# Fitting a nanobody to bacteriophage Gp15

The starting design is a 115-residue nanobody that sits against a largely helical surface of the bacteriophage Gp15 protein. All structures and outcomes described here are computed, and none has been measured.

Target sequence: MLWERTARSRHPQHNEVYYDIWDDWELIEASFLSQYGIRLRTEDDMSWAEFCSLLSGIMPETPLGRIVGIRAEKDPKVIKEFTKEQKKIRNDWILRRNRKLMEDPANYNKYWSDFQNWAKTAFSK

Starting nanobody: QLQLVESGGGLVQAGGSMRLSCAASRNSKLLLSGWHRQAPGKQRELVAKIFSTTTDYADSVKGRFTISRDNTKNTVYLQMNSLKVEDTAVYYCAALDWERPARYWGQGTQVTVSS

The predicted pose of the binder on its target:
Amino acid sequence: MLWERTARSRHPQHNEVYYDIWDDWELIEASFLSQYGIRLRTEDDMSWAEFCSLLSGIMPETPLGRIVGIRAEKDPKVIKEFTKEQKKIRNDWILRRNRKLMEDPANYNKYWSDFQNWAKTAFSK
Amino acid sequence: QLQLVESGGGLVQAGGSMRLSCAASRNSKLLLSGWHRQAPGKQRELVAKIFSTTTDYADSVKGRFTISRDNTKNTVYLQMNSLKVEDTAVYYCAALDWERPARYWGQGTQVTVSS
């Protein structure tokens, strides 16, 4: 129930992405363990299609969900009350994303397009 | 399972150059690959990553380090130029496996930059 509201508000089809599968892989692993009891390091039978379905179901109370919530927060009143640690998490993400977009927007967009194509190849299996 | 083997580390003078290699046991074209490093007493940090022809670098190494791929050898390289003592660390190759959702790490190779 909580996940359904959170997942729908993020809309997987939007261009705004608040996690990176490479950079956040350890958070993803921790979240799969805490929410599903799945140890990705030792899971033999999970396809990328299954992985992507489960990832879309990750709830806000998981390690990844908490970080995504901080990165994606837009309400200035909520941001004003962030702890020093929460502000660092959000600022590190925003500055890195904005710097990449400013320095080479074509490279940034190609990176995400190439990843989406790779994921489609995994889904076709 | 995917296997990653690093080579090319060692001792080098500050200002010098060194190239690290990471050979993969499968075709690396479909891998998202990268290099991380861990200095004594510090956490492991991203150095560079590559997917297809698209690259990304940590700010501390931009302009000095270059990640590249040779798909005929299933090998990813890290060319390190203008090395600093601060670059001293164990360097780890890593990849996300396209056949299953897992990250694999090499065993690491020591890079020591002397002043």

Residues are numbered sequentially along each chain, without an antibody numbering scheme. The binder's three variable loops, CDR1 to CDR3, meet around target W22. CDR2 also lies along target N107 to W118, while CDR3 reaches target W25 and W48.

Every edit is made in the binder. Each mutant is built on the parent, the best design so far, and compared with it. Edits carry forward only when a mutant becomes the new parent.

## The loops around target W22

In CDR3, binder L96 rests on target W22 and W25, and binder R100 hydrogen-bonds to target W48 and the backbone of L40 and E43. Would L96N with R100H be a step backward?

Prediction: Yes, binding worsens greatly. The mutant cannot be placed reliably on the target. Asparagine probably suits the tryptophans poorly, and histidine lacks arginine's reach, but their effects cannot be separated.

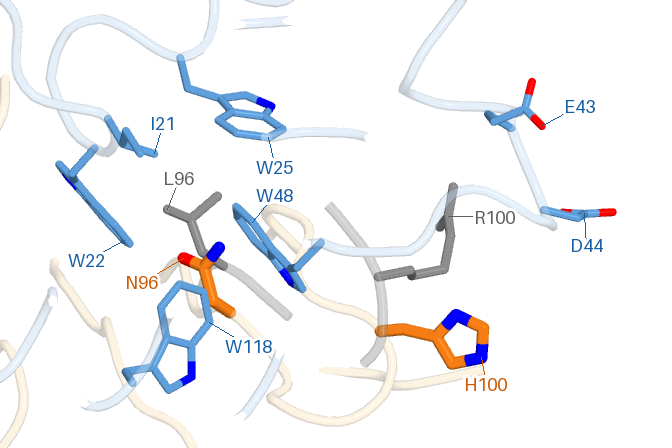
L96N and R100H overlaid on the parent's pose near target W22, W25 and W48, with old side chains gray, new ones orange and target residues blue. Dashes in these pictures mark polar contacts in a single prediction; the text counts only contacts that most of the models share.

Binder L32, in CDR1, leans on target W22. Does L32R make a worse binder than the parent?

Prediction: Yes, it binds far worse. No dependable bound arrangement emerges, perhaps because burying a charge in this nonpolar patch is costly.

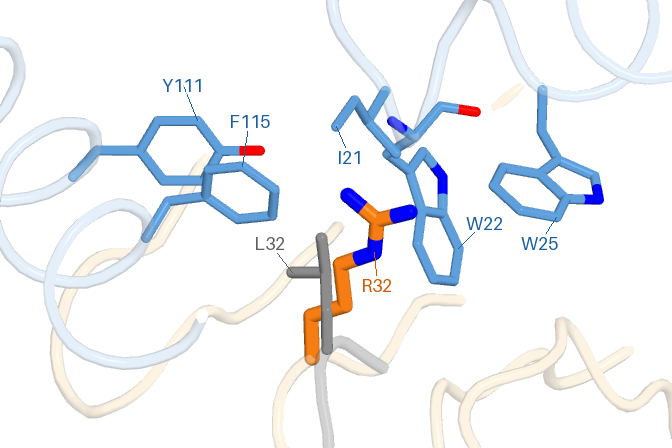
L32R overlaid on the parent's pose among target I21, W22 and Y111.

Binder T54 touches target N107 and Y111. Binder R103 lies against target W22 and W25, hydrogen-bonds to the W22 backbone and forms a salt bridge with E26. Are T54S and R103L together likely to make the binder stickier?

Prediction: No, likely much less sticky. Its position on the target becomes uncertain. Leucine cannot make arginine's polar bonds, and serine offers less packing surface than threonine, so either edit could contribute.

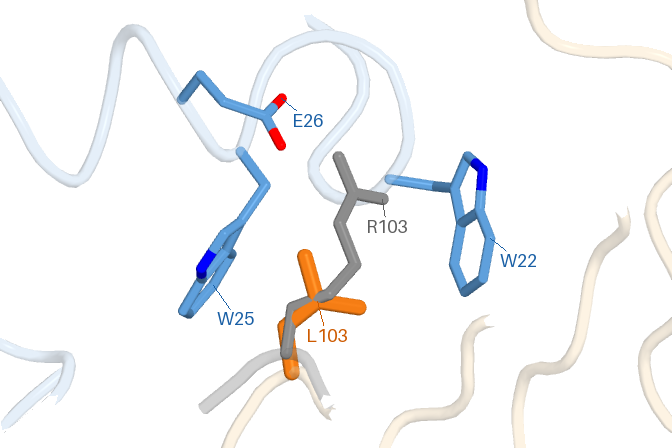
R103L overlaid on the parent's pose beside target W22, W25 and E26.

Binder A94, at the base of CDR3, also meets target W22. Is A94W enhancing, neutral or detrimental for affinity?

Prediction: Strongly detrimental. No convincing complex forms. A space that fits alanine's methyl group probably cannot hold tryptophan's two rings.

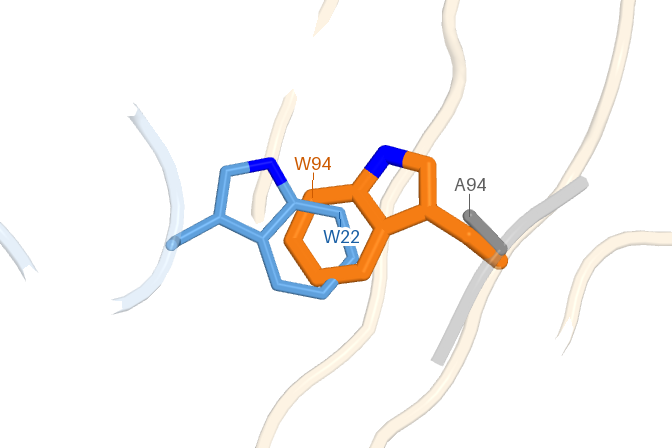
A94W overlaid on the parent's pose next to target W22.

Binder K49, in CDR2, forms salt bridges with target D20 and D23, touches W22 and sits near the target's like-charged K100. Is K49W expected to increase affinity?

Prediction: No, a large decrease is expected. The binding geometry is left unresolved. Losing two salt bridges and adding bulk likely outweigh any relief from repulsion.

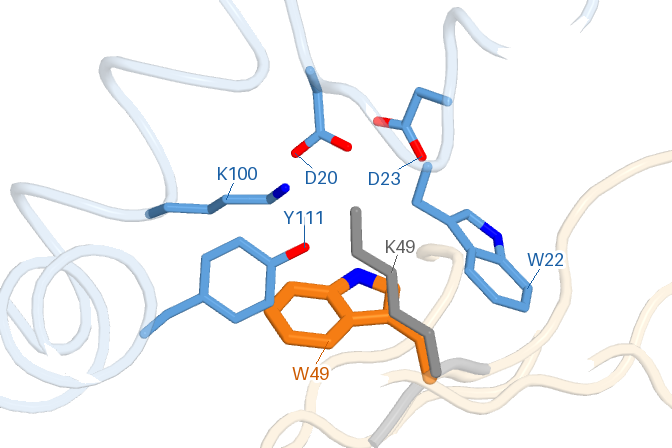
K49W overlaid on the parent's pose near target D20, W22, D23 and K100.

## The flanks of CDR3 and CDR2

Binder P101 nestles against the target's M46, W48 and F51. Would P101Y be a step backward?

Prediction: Yes, binding worsens sharply. The mutant has no trustworthy placement. Tyrosine may crowd this patch, and CDR3 may need proline's rigidity to hold its shape.

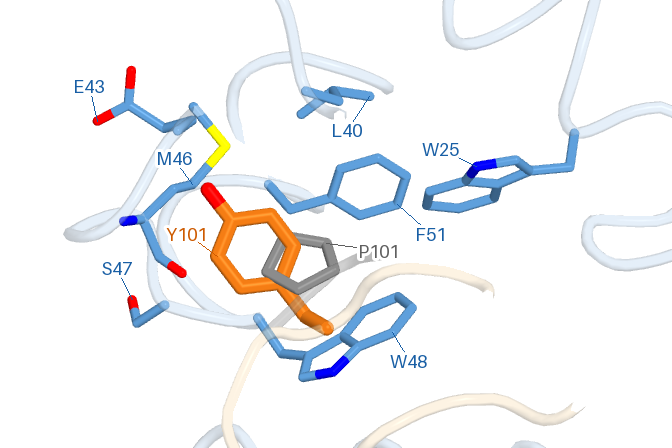
P101Y overlaid on the parent's pose against target M46, W48 and F51.

Binder T55 makes a backbone hydrogen bond to target N107. Is the binder worse than the parent after T55Y?

Prediction: Yes, it binds much worse. No reliable complex appears. The contacts do not explain this, since tyrosine could make the same backbone bond.

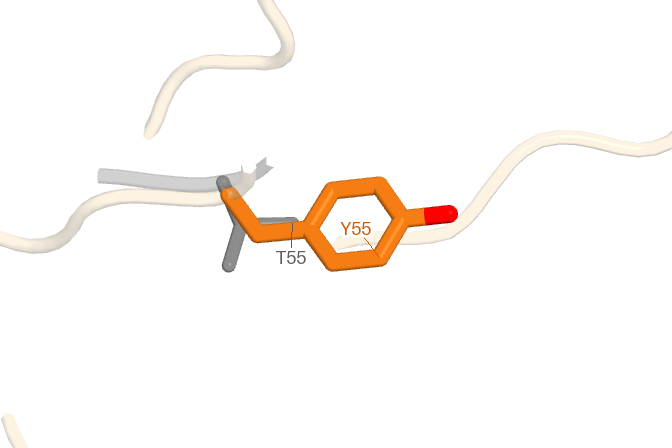
T55Y overlaid on the parent's pose, with no target residue close enough to draw.

Binder A102 only grazes target W25, while its neighbor R103 engages target W22, W25 and E26. Is A102I with R103V likely to make the binder stickier?

Prediction: No, likely far less sticky. Where it would sit is unclear. Losing arginine's bonds is again a plausible cause, though isoleucine's bulk may also matter.

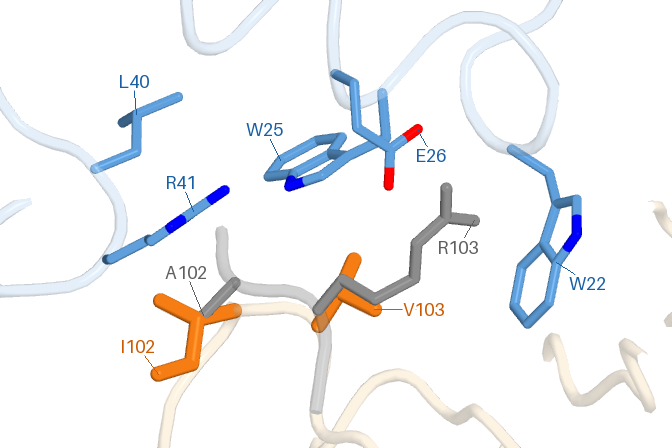
A102I and R103V overlaid on the parent's pose near target W22, W25, E26 and L40.

## The aromatic surface from target W22 to Y111

Back in CDR1, the parent still has L32 against target W22. Is L32F enhancing, neutral or detrimental for affinity?

Prediction: Strongly enhancing, and this mutant becomes the parent. Binder F32 keeps target W22 and adds I21 and Y111, while binder L31 gains contact with target W48. The flat, uncharged ring seems to bridge two stretches of the target. Arginine's poor showing here suggests that extra size helps only with suitable chemistry.

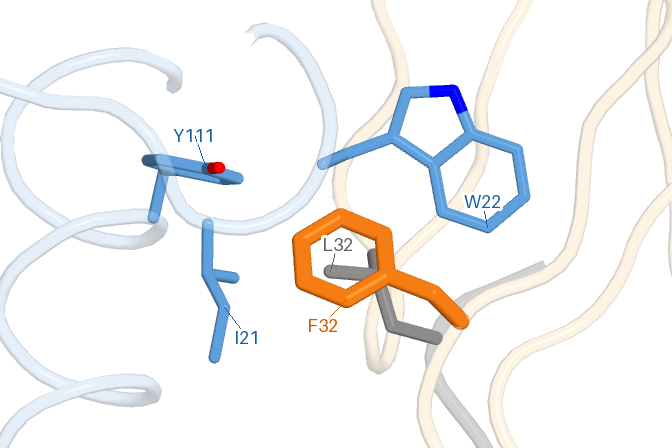
L32F among target I21, W22 and Y111.

The binder's F51, in CDR2, presses against target Y111, D114 and F115. Is F51E expected to increase affinity?

Prediction: No, a large decrease is expected. Binder E51 makes no lasting contact, and other contacts go too: binder F32 loses target Y111, binder S52 its hydrogen bond to target D114, and binder T54 its packing with target K110. Binder W98 gains packing with target W48, but binder D56 now lies near the like-charged target E103. An acid probably fits badly beside two aromatic rings and an aspartate.

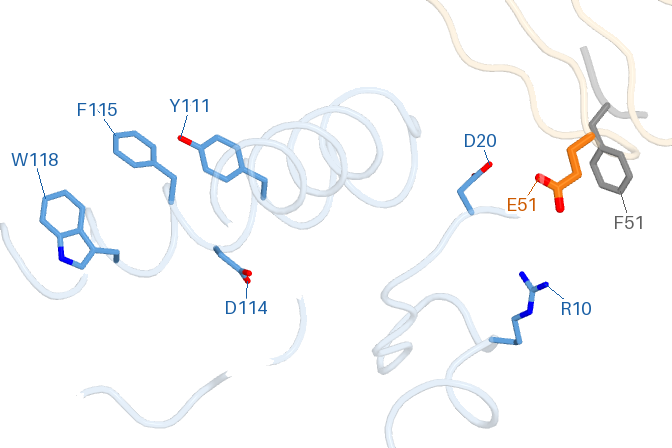
F51E facing target Y111, D114, F115 and W118.

Binder A94 touches target W22, and binder R103 contacts target W22 and W25, hydrogen-bonding to the former's backbone. Would A94F with R103Y be a step backward?

Prediction: Yes, binding worsens greatly. The mutant finds no well-defined position. Crowding at 94 and the loss of arginine at 103 are both plausible causes.

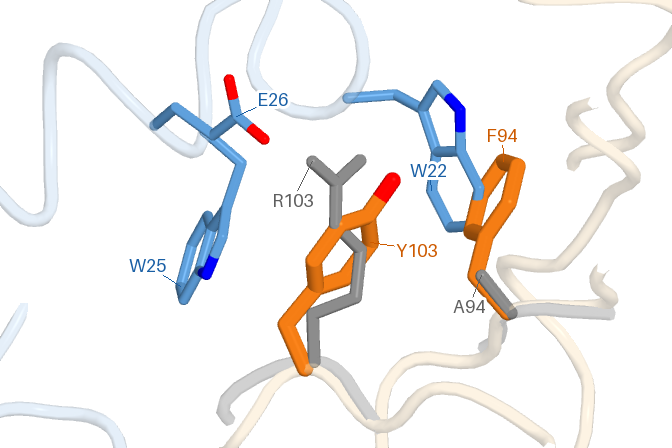
A94F and R103Y overlaid on the parent's pose beside target W22, W25 and E26.

Binder K49 pairs with target D20 and D23, while binder A102 lightly brushes target W25 and L40. Do K49E and A102I make a worse binder than the parent?

Prediction: Yes, it binds far worse. No credible bound structure emerges. Glutamate likely repels the aspartates that lysine attracts, although A102I may share the blame.

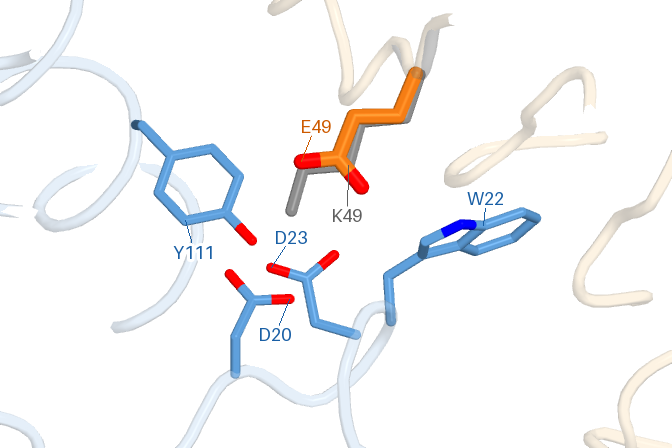
K49E overlaid on the parent's pose near target D20, W22 and D23.

## Toward target W48, W118 and K110

Binder L31 lies against target W48 and W118, and binder A94 against target W22. Are L31F and A94Q likely to make the binder stickier?

Prediction: No, likely less sticky. Both new side chains keep the old partners, but target W22 loses its hydrogen bond with binder H36 and its packing with binder R103. Binder K49 also comes near the positive target R96. Glutamine may disturb the fit around W22, though neither edit is tested alone.

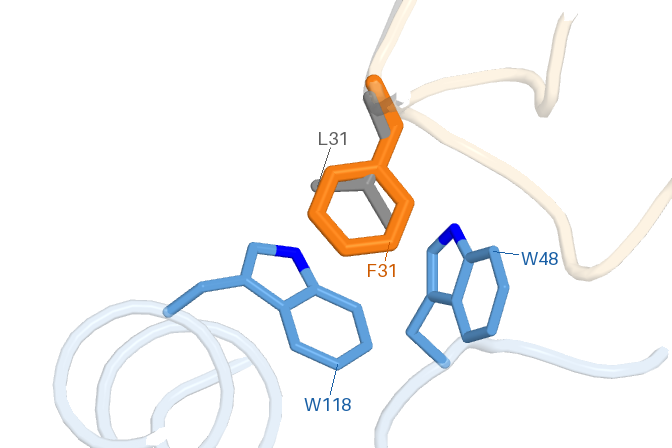
L31F beside target W48 and W118.

Binder L30 has no consistent contact with the target, and binder T53 just skims target K110. Is L30F with T53E enhancing, neutral or detrimental for affinity?

Prediction: Enhancing, and both edits pass into the new parent. Binder E53 now rests against target K110, binder F30 still has no regular partner, and binder W98 loses contact with target W118. Attraction between glutamate and lysine may help, but no salt bridge is seen, and an indirect effect of F30 remains possible.

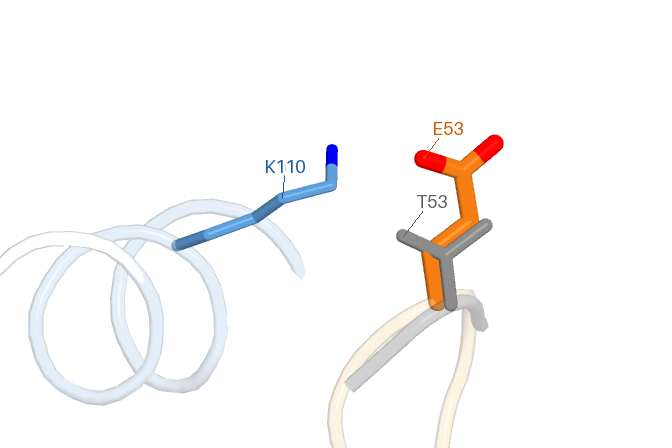
T53E next to target K110.

## The target's D44 and W22 loops

Binder R100 now touches target D44 and hydrogen-bonds to its backbone and to target W48. Binder R103 still meets target W22 and W25. Is R100S with R103L expected to increase affinity?

Prediction: No, a steep decrease is expected. The complex cannot be modelled with confidence. The shorter side chains probably cannot replace the arginines' bonds to the target backbone, though each edit's share is unknown.

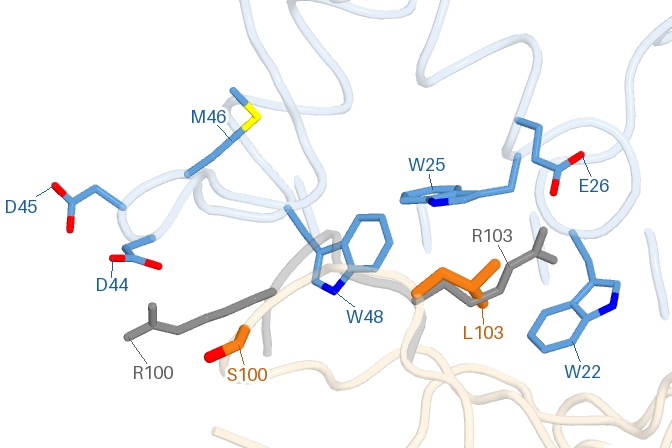
R100S and R103L overlaid on the parent's pose near target W22, W25, D44 and W48.

Binder S33 makes only glancing contact with target W22. Would S33D be a step backward?

Prediction: Yes, binding worsens greatly. The mutant has no clear seat on the target. So slight a contact explains little, though a charge buried near the tryptophan could be costly.

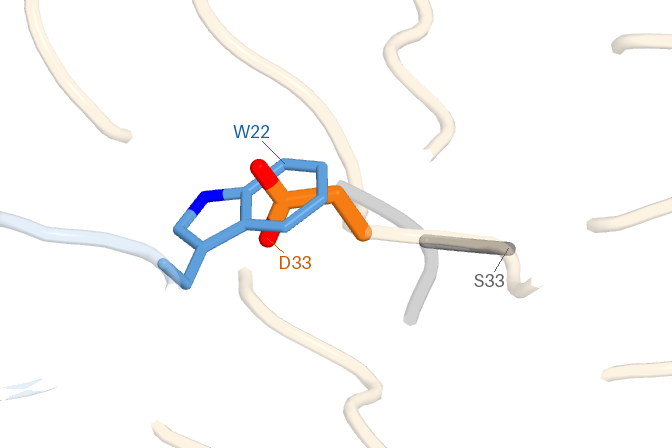
S33D overlaid on the parent's pose beside target W22.

## The whole interface

The best design of the series carries L30F, L32F and T53E. Its interface is modelled with confidence, and it is predicted to bind far better than the start.

Final nanobody: QLQLVESGGGLVQAGGSMRLSCAASRNSKFLFSGWHRQAPGKQRELVAKIFSETTDYADSVKGRFTISRDNTKNTVYLQMNSLKVEDTAVYYCAALDWERPARYWGQGTQVTVSS

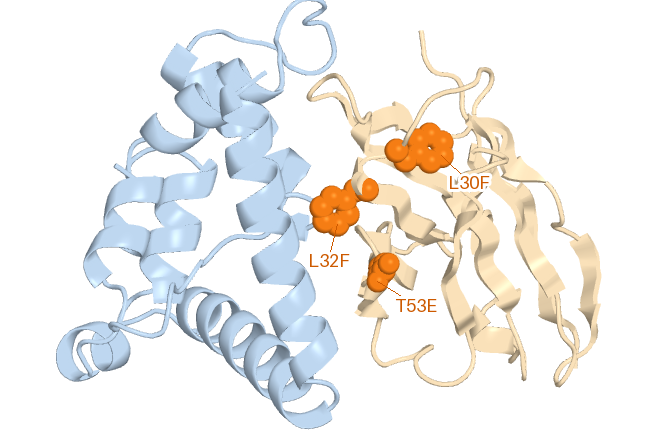
The final complex, with the target pale blue, the binder pale orange and the side chains of L30F, L32F and T53E as orange spheres.

The predictions favor a close, nonpolar fit to the target's aromatic residues. In the binder, that means phenylalanine at 32 to span target I21, W22 and Y111, phenylalanine at 51 against target Y111 and F115, a small alanine at 94, and proline at 101 beside target W48.

Around this core they favor binder K49 facing target D20 and D23, and threonine over tyrosine at binder position 55. Binder L96, R100 and R103, and the pairing of F30 with E53, also look worth keeping, though that evidence comes only from combined edits.

They disfavor new charges at binder positions 32, 33 and 51, large rings at 49, 94 and 101, and edits that remove the arginines reaching the target's backbone.